Editing a nanobody against a DUF4177 domain-containing protein

We start with a nanobody that sits across the strands and one helix of its target, a DUF4177 domain-containing protein from Roseobacteraceae.

The target: MKQFENEVMTFKNGSARDGVKMRDTLSELGLAGWEVVSVVPCDLGSRELMVFLKRELDEAAASQEDAA

The starting nanobody: QVQLVESGGGSVQAGGSLRLSCAASGYIDDSFAMGWFRQAPGKEREGVAALRLNDGSTYYADSVKGRFTVSLDNAKNTVYLQMNSLKPEDTALYYCAAFLRSSSGRISVRNVIYWGQGTQVTVSA

A model of the two together, with the target as the first chain:
Amino acid sequence: MKQFENEVMTFKNGSARDGVKMRDTLSELGLAGWEVVSVVPCDLGSRELMVFLKRELDEAAASQEDAA
Amino acid sequence: QVQLVESGGGSVQAGGSLRLSCAASGYIDDSFAMGWFRQAPGKEREGVAALRLNDGSTYYADSVKGRFTVSLDNAKNTVYLQMNSLKPEDTALYYCAAFLRSSSGRISVRNVIYWGQGTQVTVSA
């Protein structure tokens, strides 16, 4: 049965620099297996964005260990 | 492109103190925790101490509580580990890390997004 872990992050959204920071952070999270599920504005001006993430739980990290 | 650079490792006699530093280059989101893992020879990498960037809440492994203190200097984007009353059992390679804390509150290598290269701490009897 597939299992998932979930996390919520908040990103600032007030400038182009904020957009670059968000992209870079989400890219690194993607390399670690985190998938963006949805994005919701936290406030009236969308100055902060709430990002919902999921990652599949699997045994890949445990299988990196070789028999010595 | 985030890089974590540890410093402050070295050799010390039991009962001594060391302070590790971890400078972050680049942006780490406030939803992350920053802190320290360690790996002794023949053992798995384990969480040592951490703090959450958005509220400063801390975590310590039971084996280091009361002896180690994690702190943050926001102005320098640097996390410190003050290690007092060092024991030979504290000998390990210490890694700075930035990670998402699990909902259970445990520090897990699975949740680490950025790793440092490690700094050696050796405590002689």

Residues are numbered sequentially along each chain, not by an antibody scheme. In the binder's CDR1, Y27 rests against target K21, D29 against F11 and T25, and F32 against M9, T25 and L29. In CDR3, L100 lies among target E7, M9, L29 and W34, while I113 and Y114 meet the helix at L29 and E28. Binder R110 forms a salt bridge with target E5, and both its backbone and N111 hydrogen-bond to target R55.

Every structure and binding effect here comes from computation, with no experiment behind it. Each variant is compared with the parent, the best design up to that point.

Variant 1. With F32->M and R110->Y, the design ranks worse. The model cannot place it reliably, so we have only the old contacts to reason from. Methionine gives up the ring that lay against target M9, T25 and L29, and tyrosine lacks the charge to pair with E5. Either loss could matter.

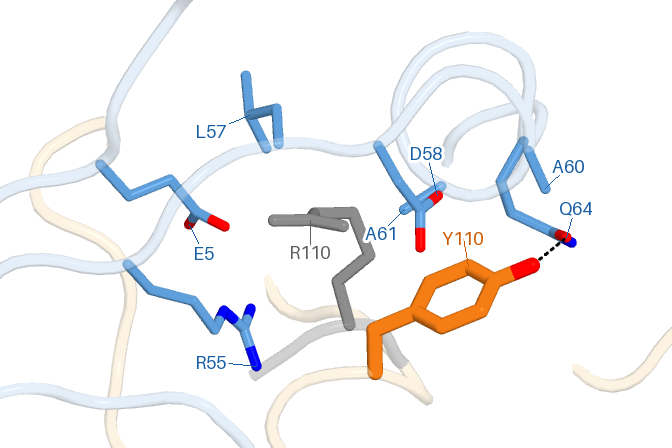
R110->Y near target E5 and R55, with the old side chain gray, the new one orange and the target's residues blue. Dashes in these pictures mark polar contacts in a single prediction; only those that persist from model to model count as bonds in the text.

Variant 2. S102->H with R110->L underperforms in silico, again without a dependable pose. Binder S102 only grazes target E7, whereas R110 supplies a salt bridge that leucine cannot make. Losing that bridge is a plausible cause, but the histidine may share the blame.

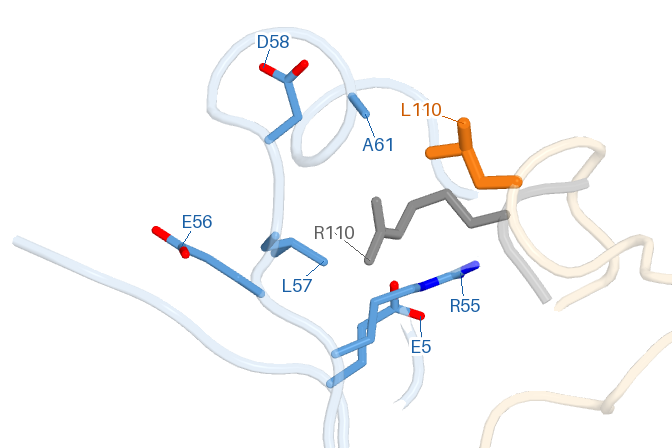
R110->L, with target E5, R55 and L57 nearby.

Variant 3. In CDR1, D29->S and S31->I weaken predicted binding, and the placement is uncertain. Serine shortens the side chain that lay against target F11 and T25. Isoleucine adds a branched, nonpolar group where S31 brushed M9 and T10. We cannot separate their effects.

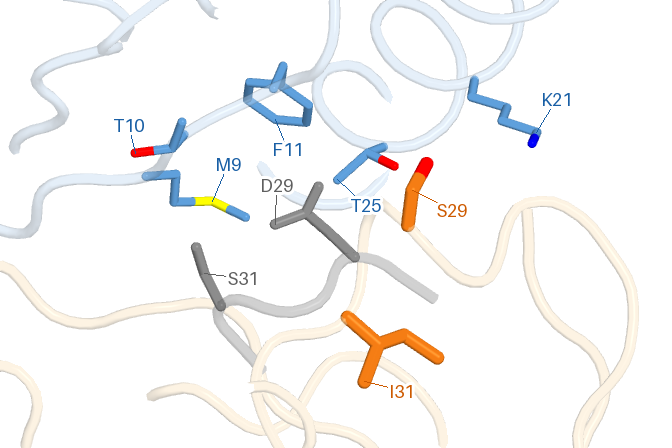
D29->S and S31->I, laid onto the parent's pose beside target M9, T10, F11 and T25.

Variant 4. L100->F leaves the ranking essentially unchanged. The ring keeps target E7, M9 and W34 and trades L29 for L53, while binder R110 picks up A61. This largely hydrophobic patch seems to accept either side chain. The parent stays.

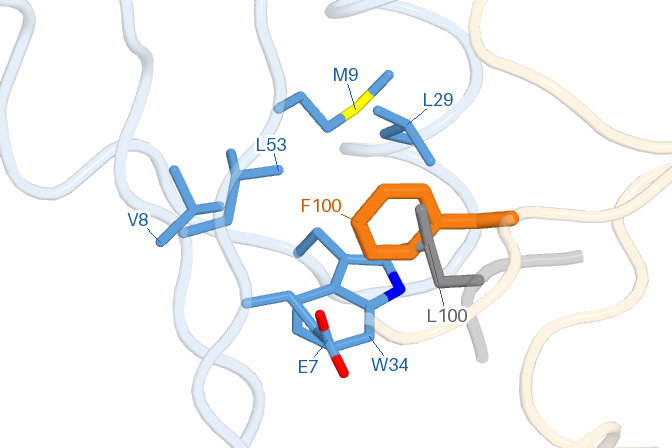
L100->F among target E7, M9, L29, W34 and L53.

Variant 5. After S103->E and Y114->E, predicted affinity decreases, and no trustworthy pose emerges. In the parent, S103 skims target E7 and Y114 leans on E28. Both edits therefore put negative charge near a target glutamate, so repulsion is a reasonable guess.

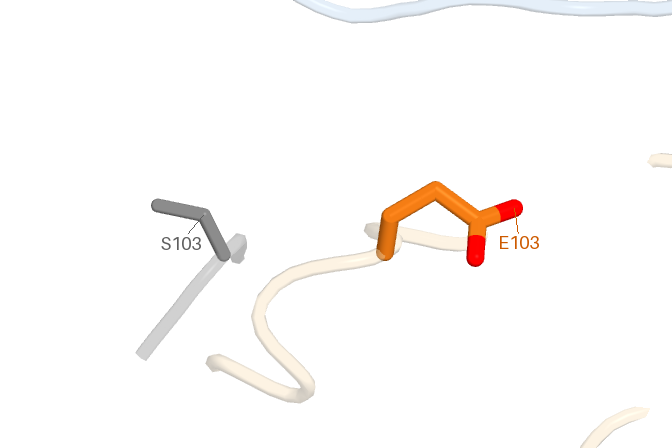
S103->E laid onto the parent's pose, with no target residue close enough to draw.

Variant 6. L100->F together with N111->Y ranks level with the parent. F100 keeps the leucine's partners and adds target L53. Y111 gives up the hydrogen bond to R55, makes one to E5, and lays its ring against E7 and W34. The exchange appears to be even, and neither edit is kept.

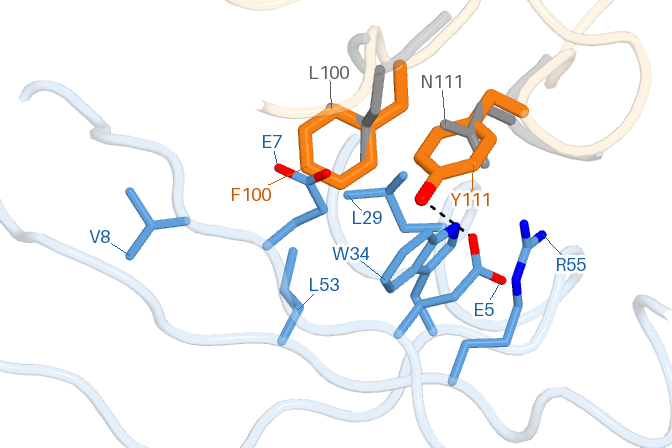
L100->F and N111->Y, with target E5, E7, W34, L53 and R55.

Variant 7. With D29->N and Y114->I, the modelled interface improves. Binder residue 29 leaves target F11 and T25, settles against M9 and hydrogen-bonds to the backbone of T10. Unlike aspartate, asparagine is neutral and can donate a hydrogen bond, which may suit the edge of a strand. Meanwhile, I114 makes only faint contact with E28. The asparagine is the likelier contributor, though this variant cannot prove it. Both edits enter the new parent.

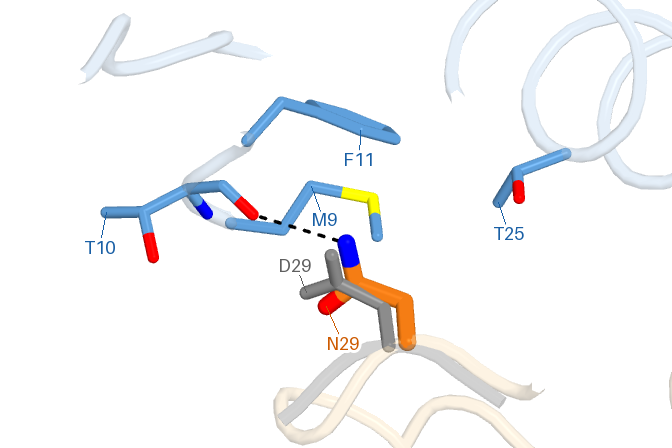
D29->N beside target M9, T10, F11 and T25.

Variant 8. Y27->W and S108->P make the design rank worse. W27 lies against target K21 just as the tyrosine did, and P108 reaches E65, where serine had no lasting partner. These contacts do not explain the decline. Proline may constrain CDR3 awkwardly, or the larger ring may fit less well.

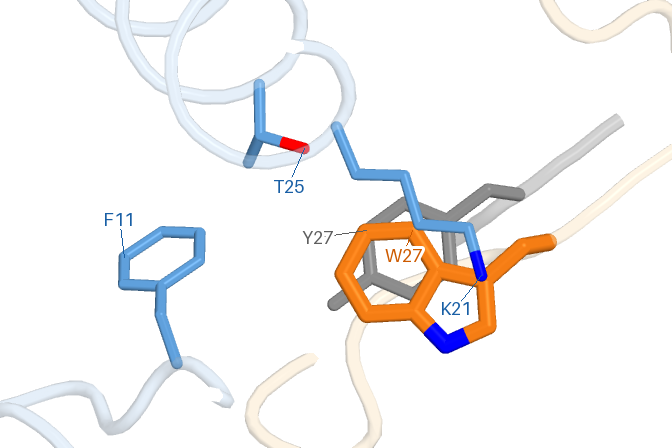
Y27->W near target F11, K21 and T25.

Variant 9. N111->W makes no appreciable difference to predicted binding. Tryptophan drops the hydrogen bond to target R55 and spreads over E5, E7 and W34. Next door, binder R110 gains contact with E65 and stops resting against R55. As with tyrosine, aromatic contact seems to compensate for the lost bond and no more, so N111 stays.

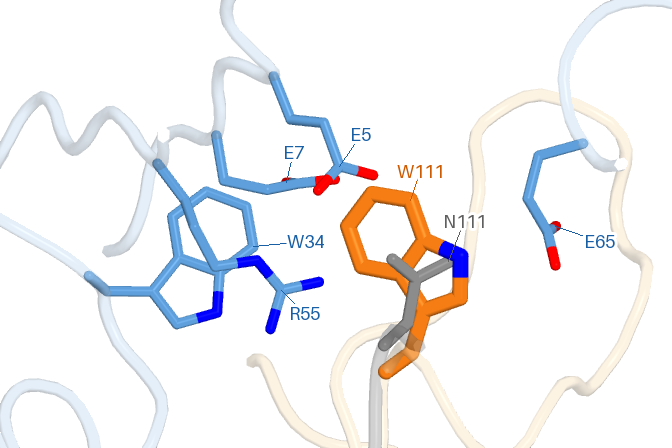
N111->W among target E5, E7, W34 and R55.

Variant 10. L100->F with I114->Y, which restores the original tyrosine, outperforms the parent in silico. F100 adds target M9 and L53 to the leucine's E7, L29 and W34, and Y114 regains full contact with E28. Either could supply the gain. Notice that this design differs from variant 4 only by D29->N. Since that variant merely matched the start, the comparison supports a real role for the asparagine. Our parent now carries N29 and F100.

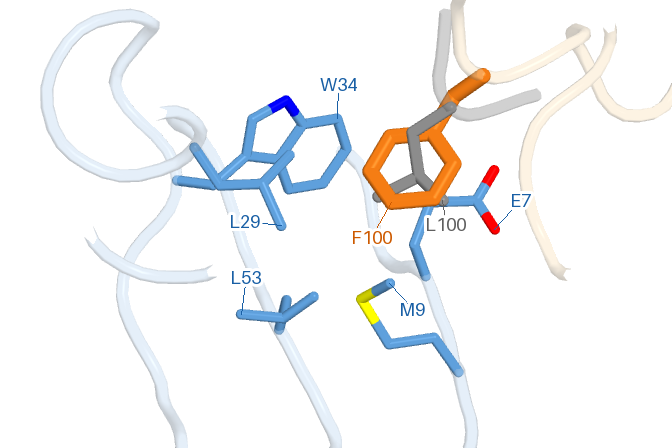
L100->F, surrounded by target E7, M9, L29, W34 and L53.

Variant 11. With Y27->L and S31->T, the modelled interface deteriorates sharply. The binder moves on the target. L27 fails to hold target K21, which now pairs with binder D30, and residue 31 slides from M9 to T25. Binder N29 abandons M9 and the T10 backbone for hydrogen bonds to T25 and E28, and F32 loses T25. CDR1 seems better served by its earlier seat on the strand, though either edit could have dislodged it.

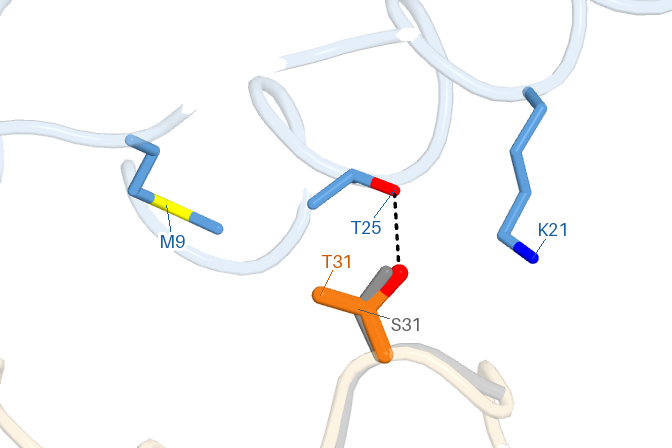
S31->T near target M9, K21 and T25, with the old binder laid onto the new pose.

Variant 12. S31->D neither raises nor lowers the ranking noticeably. Aspartate keeps the contact with target M9 and adds a hydrogen bond to the T10 backbone. The cost of stripping water from a charged group may cancel that benefit. We keep the serine.

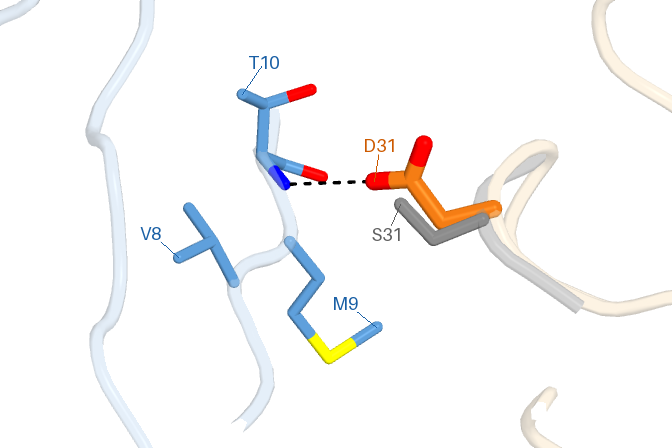
S31->D alongside target V8, M9 and T10.

Variant 13. For S31->I with R110->W, predicted binding is much weaker, and the model finds no convincing placement. In the parent, S31 touches target M9, while R110 pairs with E5, hydrogen-bonds to the E56 backbone and lies along R55, L57 and A61. Tryptophan offers bulk without the charge. But I31 also appeared in the poorly placed variant 3, so both edits are suspects.

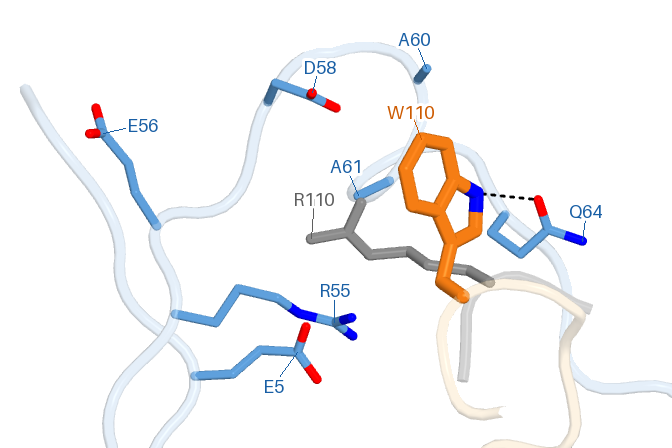
R110->W near target E5, R55, E56 and A61.

Variant 14. S31->R and Y114->F rank worse than the parent. R31 keeps target M9, forms a salt bridge with E7 and hydrogen-bonds to the V8 backbone. F114 still meets E28, and binder R106 gains a hydrogen bond to the E65 backbone. The contacts leave the result unexplained. Immobilizing a long arginine or losing the tyrosine's hydroxyl might cost more than the new bonds repay.

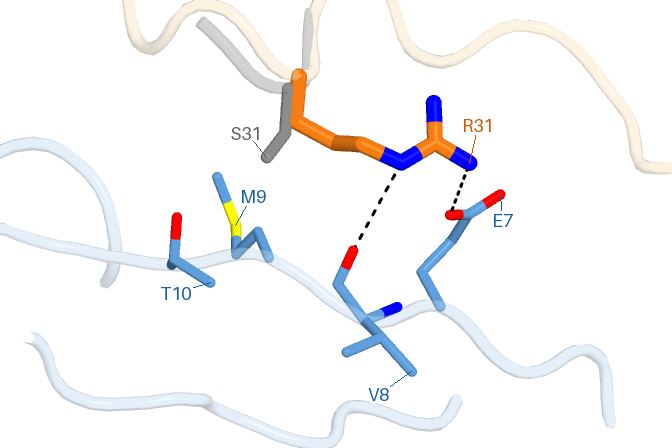
R31 replacing serine (S31->R) beside target E7, V8, M9 and T10.

Variant 15. S31->Y with R110->S brings a large decrease in predicted affinity. The binder settles differently. Y31 spans target M9, F11, K21 and T25 and hydrogen-bonds to the K12 backbone, but binder Y27 loses K21 to D30, N29 leaves the strand for T25, and F32 reaches E28. S110 retains only the backbone hydrogen bond to target R55. CDR1 has moved much as in variant 11, and the E5 salt bridge is gone too, so either change could be responsible.

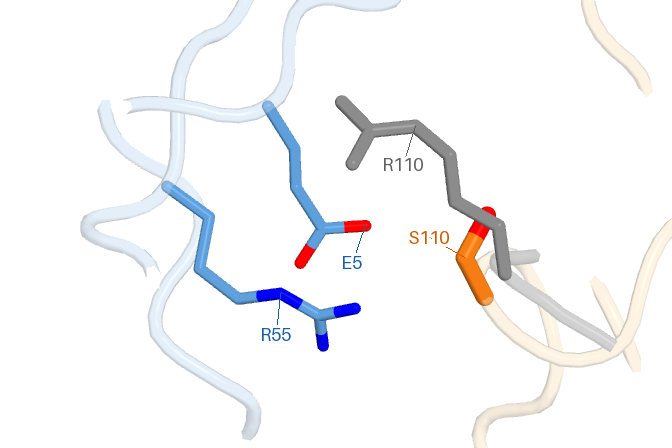
R110->S with target E5 and R55, the old binder laid onto the new pose.

Variant 16. The pair S31->Q and F100->V underperforms in silico. Glutamine preserves the contact with target M9. Valine, however, reaches only E7, losing M9, L29, W34 and L53. The likeliest reading is that valine is too short for a patch that leucine and phenylalanine both cover, although the glutamine is not tested alone.

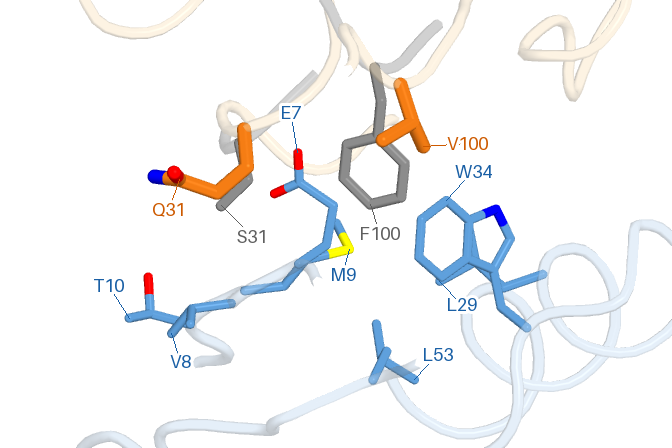
F100->V and S31->Q, with target E7, M9, T10, L29, W34 and L53.

Variant 17. With S108->Y, predicted binding is stronger. Where serine had no persistent partner, tyrosine lightly touches target Q64, E65 and A68, near the end of the chain. Binder R110 gains a salt bridge with E65, while giving up its close fit against R55 and its hydrogen bond to the E56 backbone. This single edit earns the credit, but its own contacts are slight, so it may work partly by favoring that new charge pair. Y108 joins the parent.

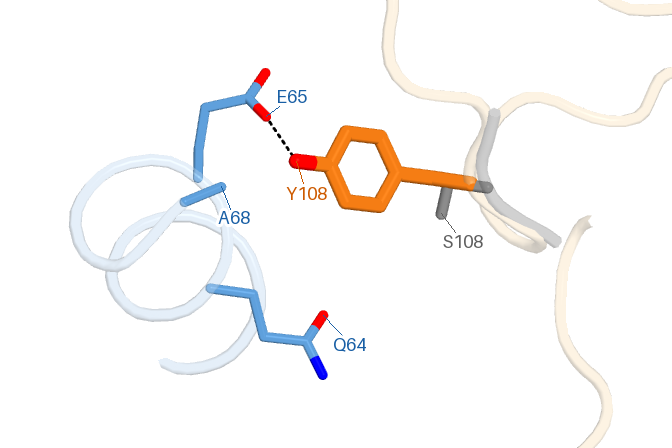
S108->Y beside target Q64, E65 and A68.

Variant 18. S31->D with D55->S leaves predicted affinity about where it was. D31 again touches target M9 and hydrogen-bonds to the T10 backbone. Binder position 55, in CDR2, stays clear of the target as either residue, which fits the lack of effect. Neither edit is kept.

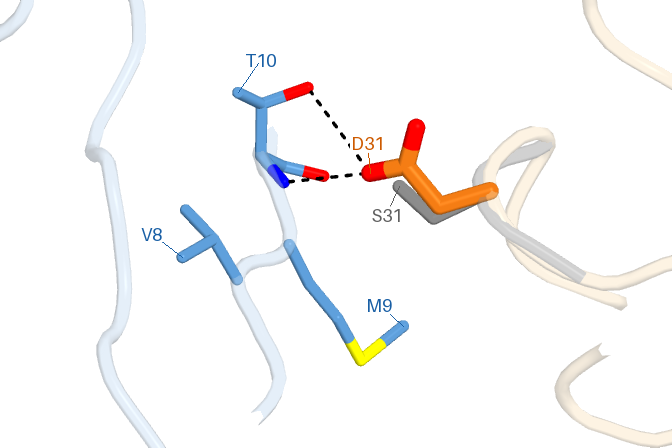
S31->D next to target V8, M9 and T10.

The best design overall is variant 17, which carries D29->N, L100->F and S108->Y. It ranks far better than the start, although its predicted interface is only moderately confident.

Its sequence: QVQLVESGGGSVQAGGSLRLSCAASGYINDSFAMGWFRQAPGKEREGVAALRLNDGSTYYADSVKGRFTVSLDNAKNTVYLQMNSLKPEDTALYYCAAFFRSSSGRIYVRNVIYWGQGTQVTVSA

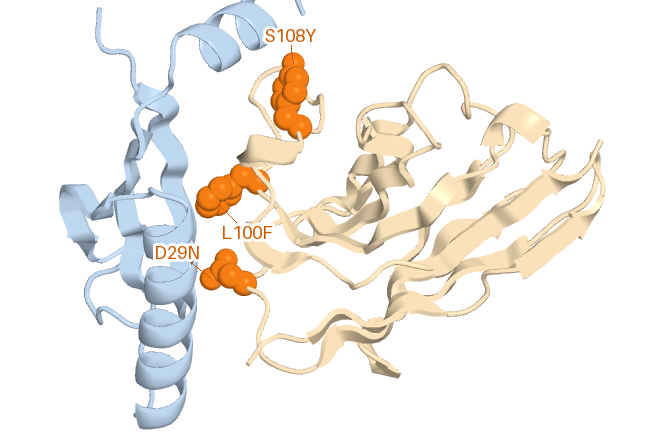
The final complex, with the target pale blue, the binder pale orange and the side chains that differ from the start as orange spheres.

So what does this target want? The predictions favor large hydrophobic side chains over its M9, L29 and W34, supplied by binder F32 and F100, with leucine also serviceable at 100. They favor a neutral asparagine at binder position 29, bonded to the target's T10 backbone, and a small polar neighbor at 31, either serine or aspartate. On the helix, the preferred design holds target K21 with Y27, and E28 with I113 and Y114. Toward the target's tail, the predictions favor tyrosine at binder position 108 and arginine at 110, pairing with target E5 and E65. Position 111 tolerates asparagine or an aromatic ring.

The cautions come from paired edits and are less certain. The predictions argue against replacing R110, shrinking position 100 to valine, putting branched or bulky residues at 31, adding acids near target E7 and E28, and any change that draws CDR1 off the target's strand.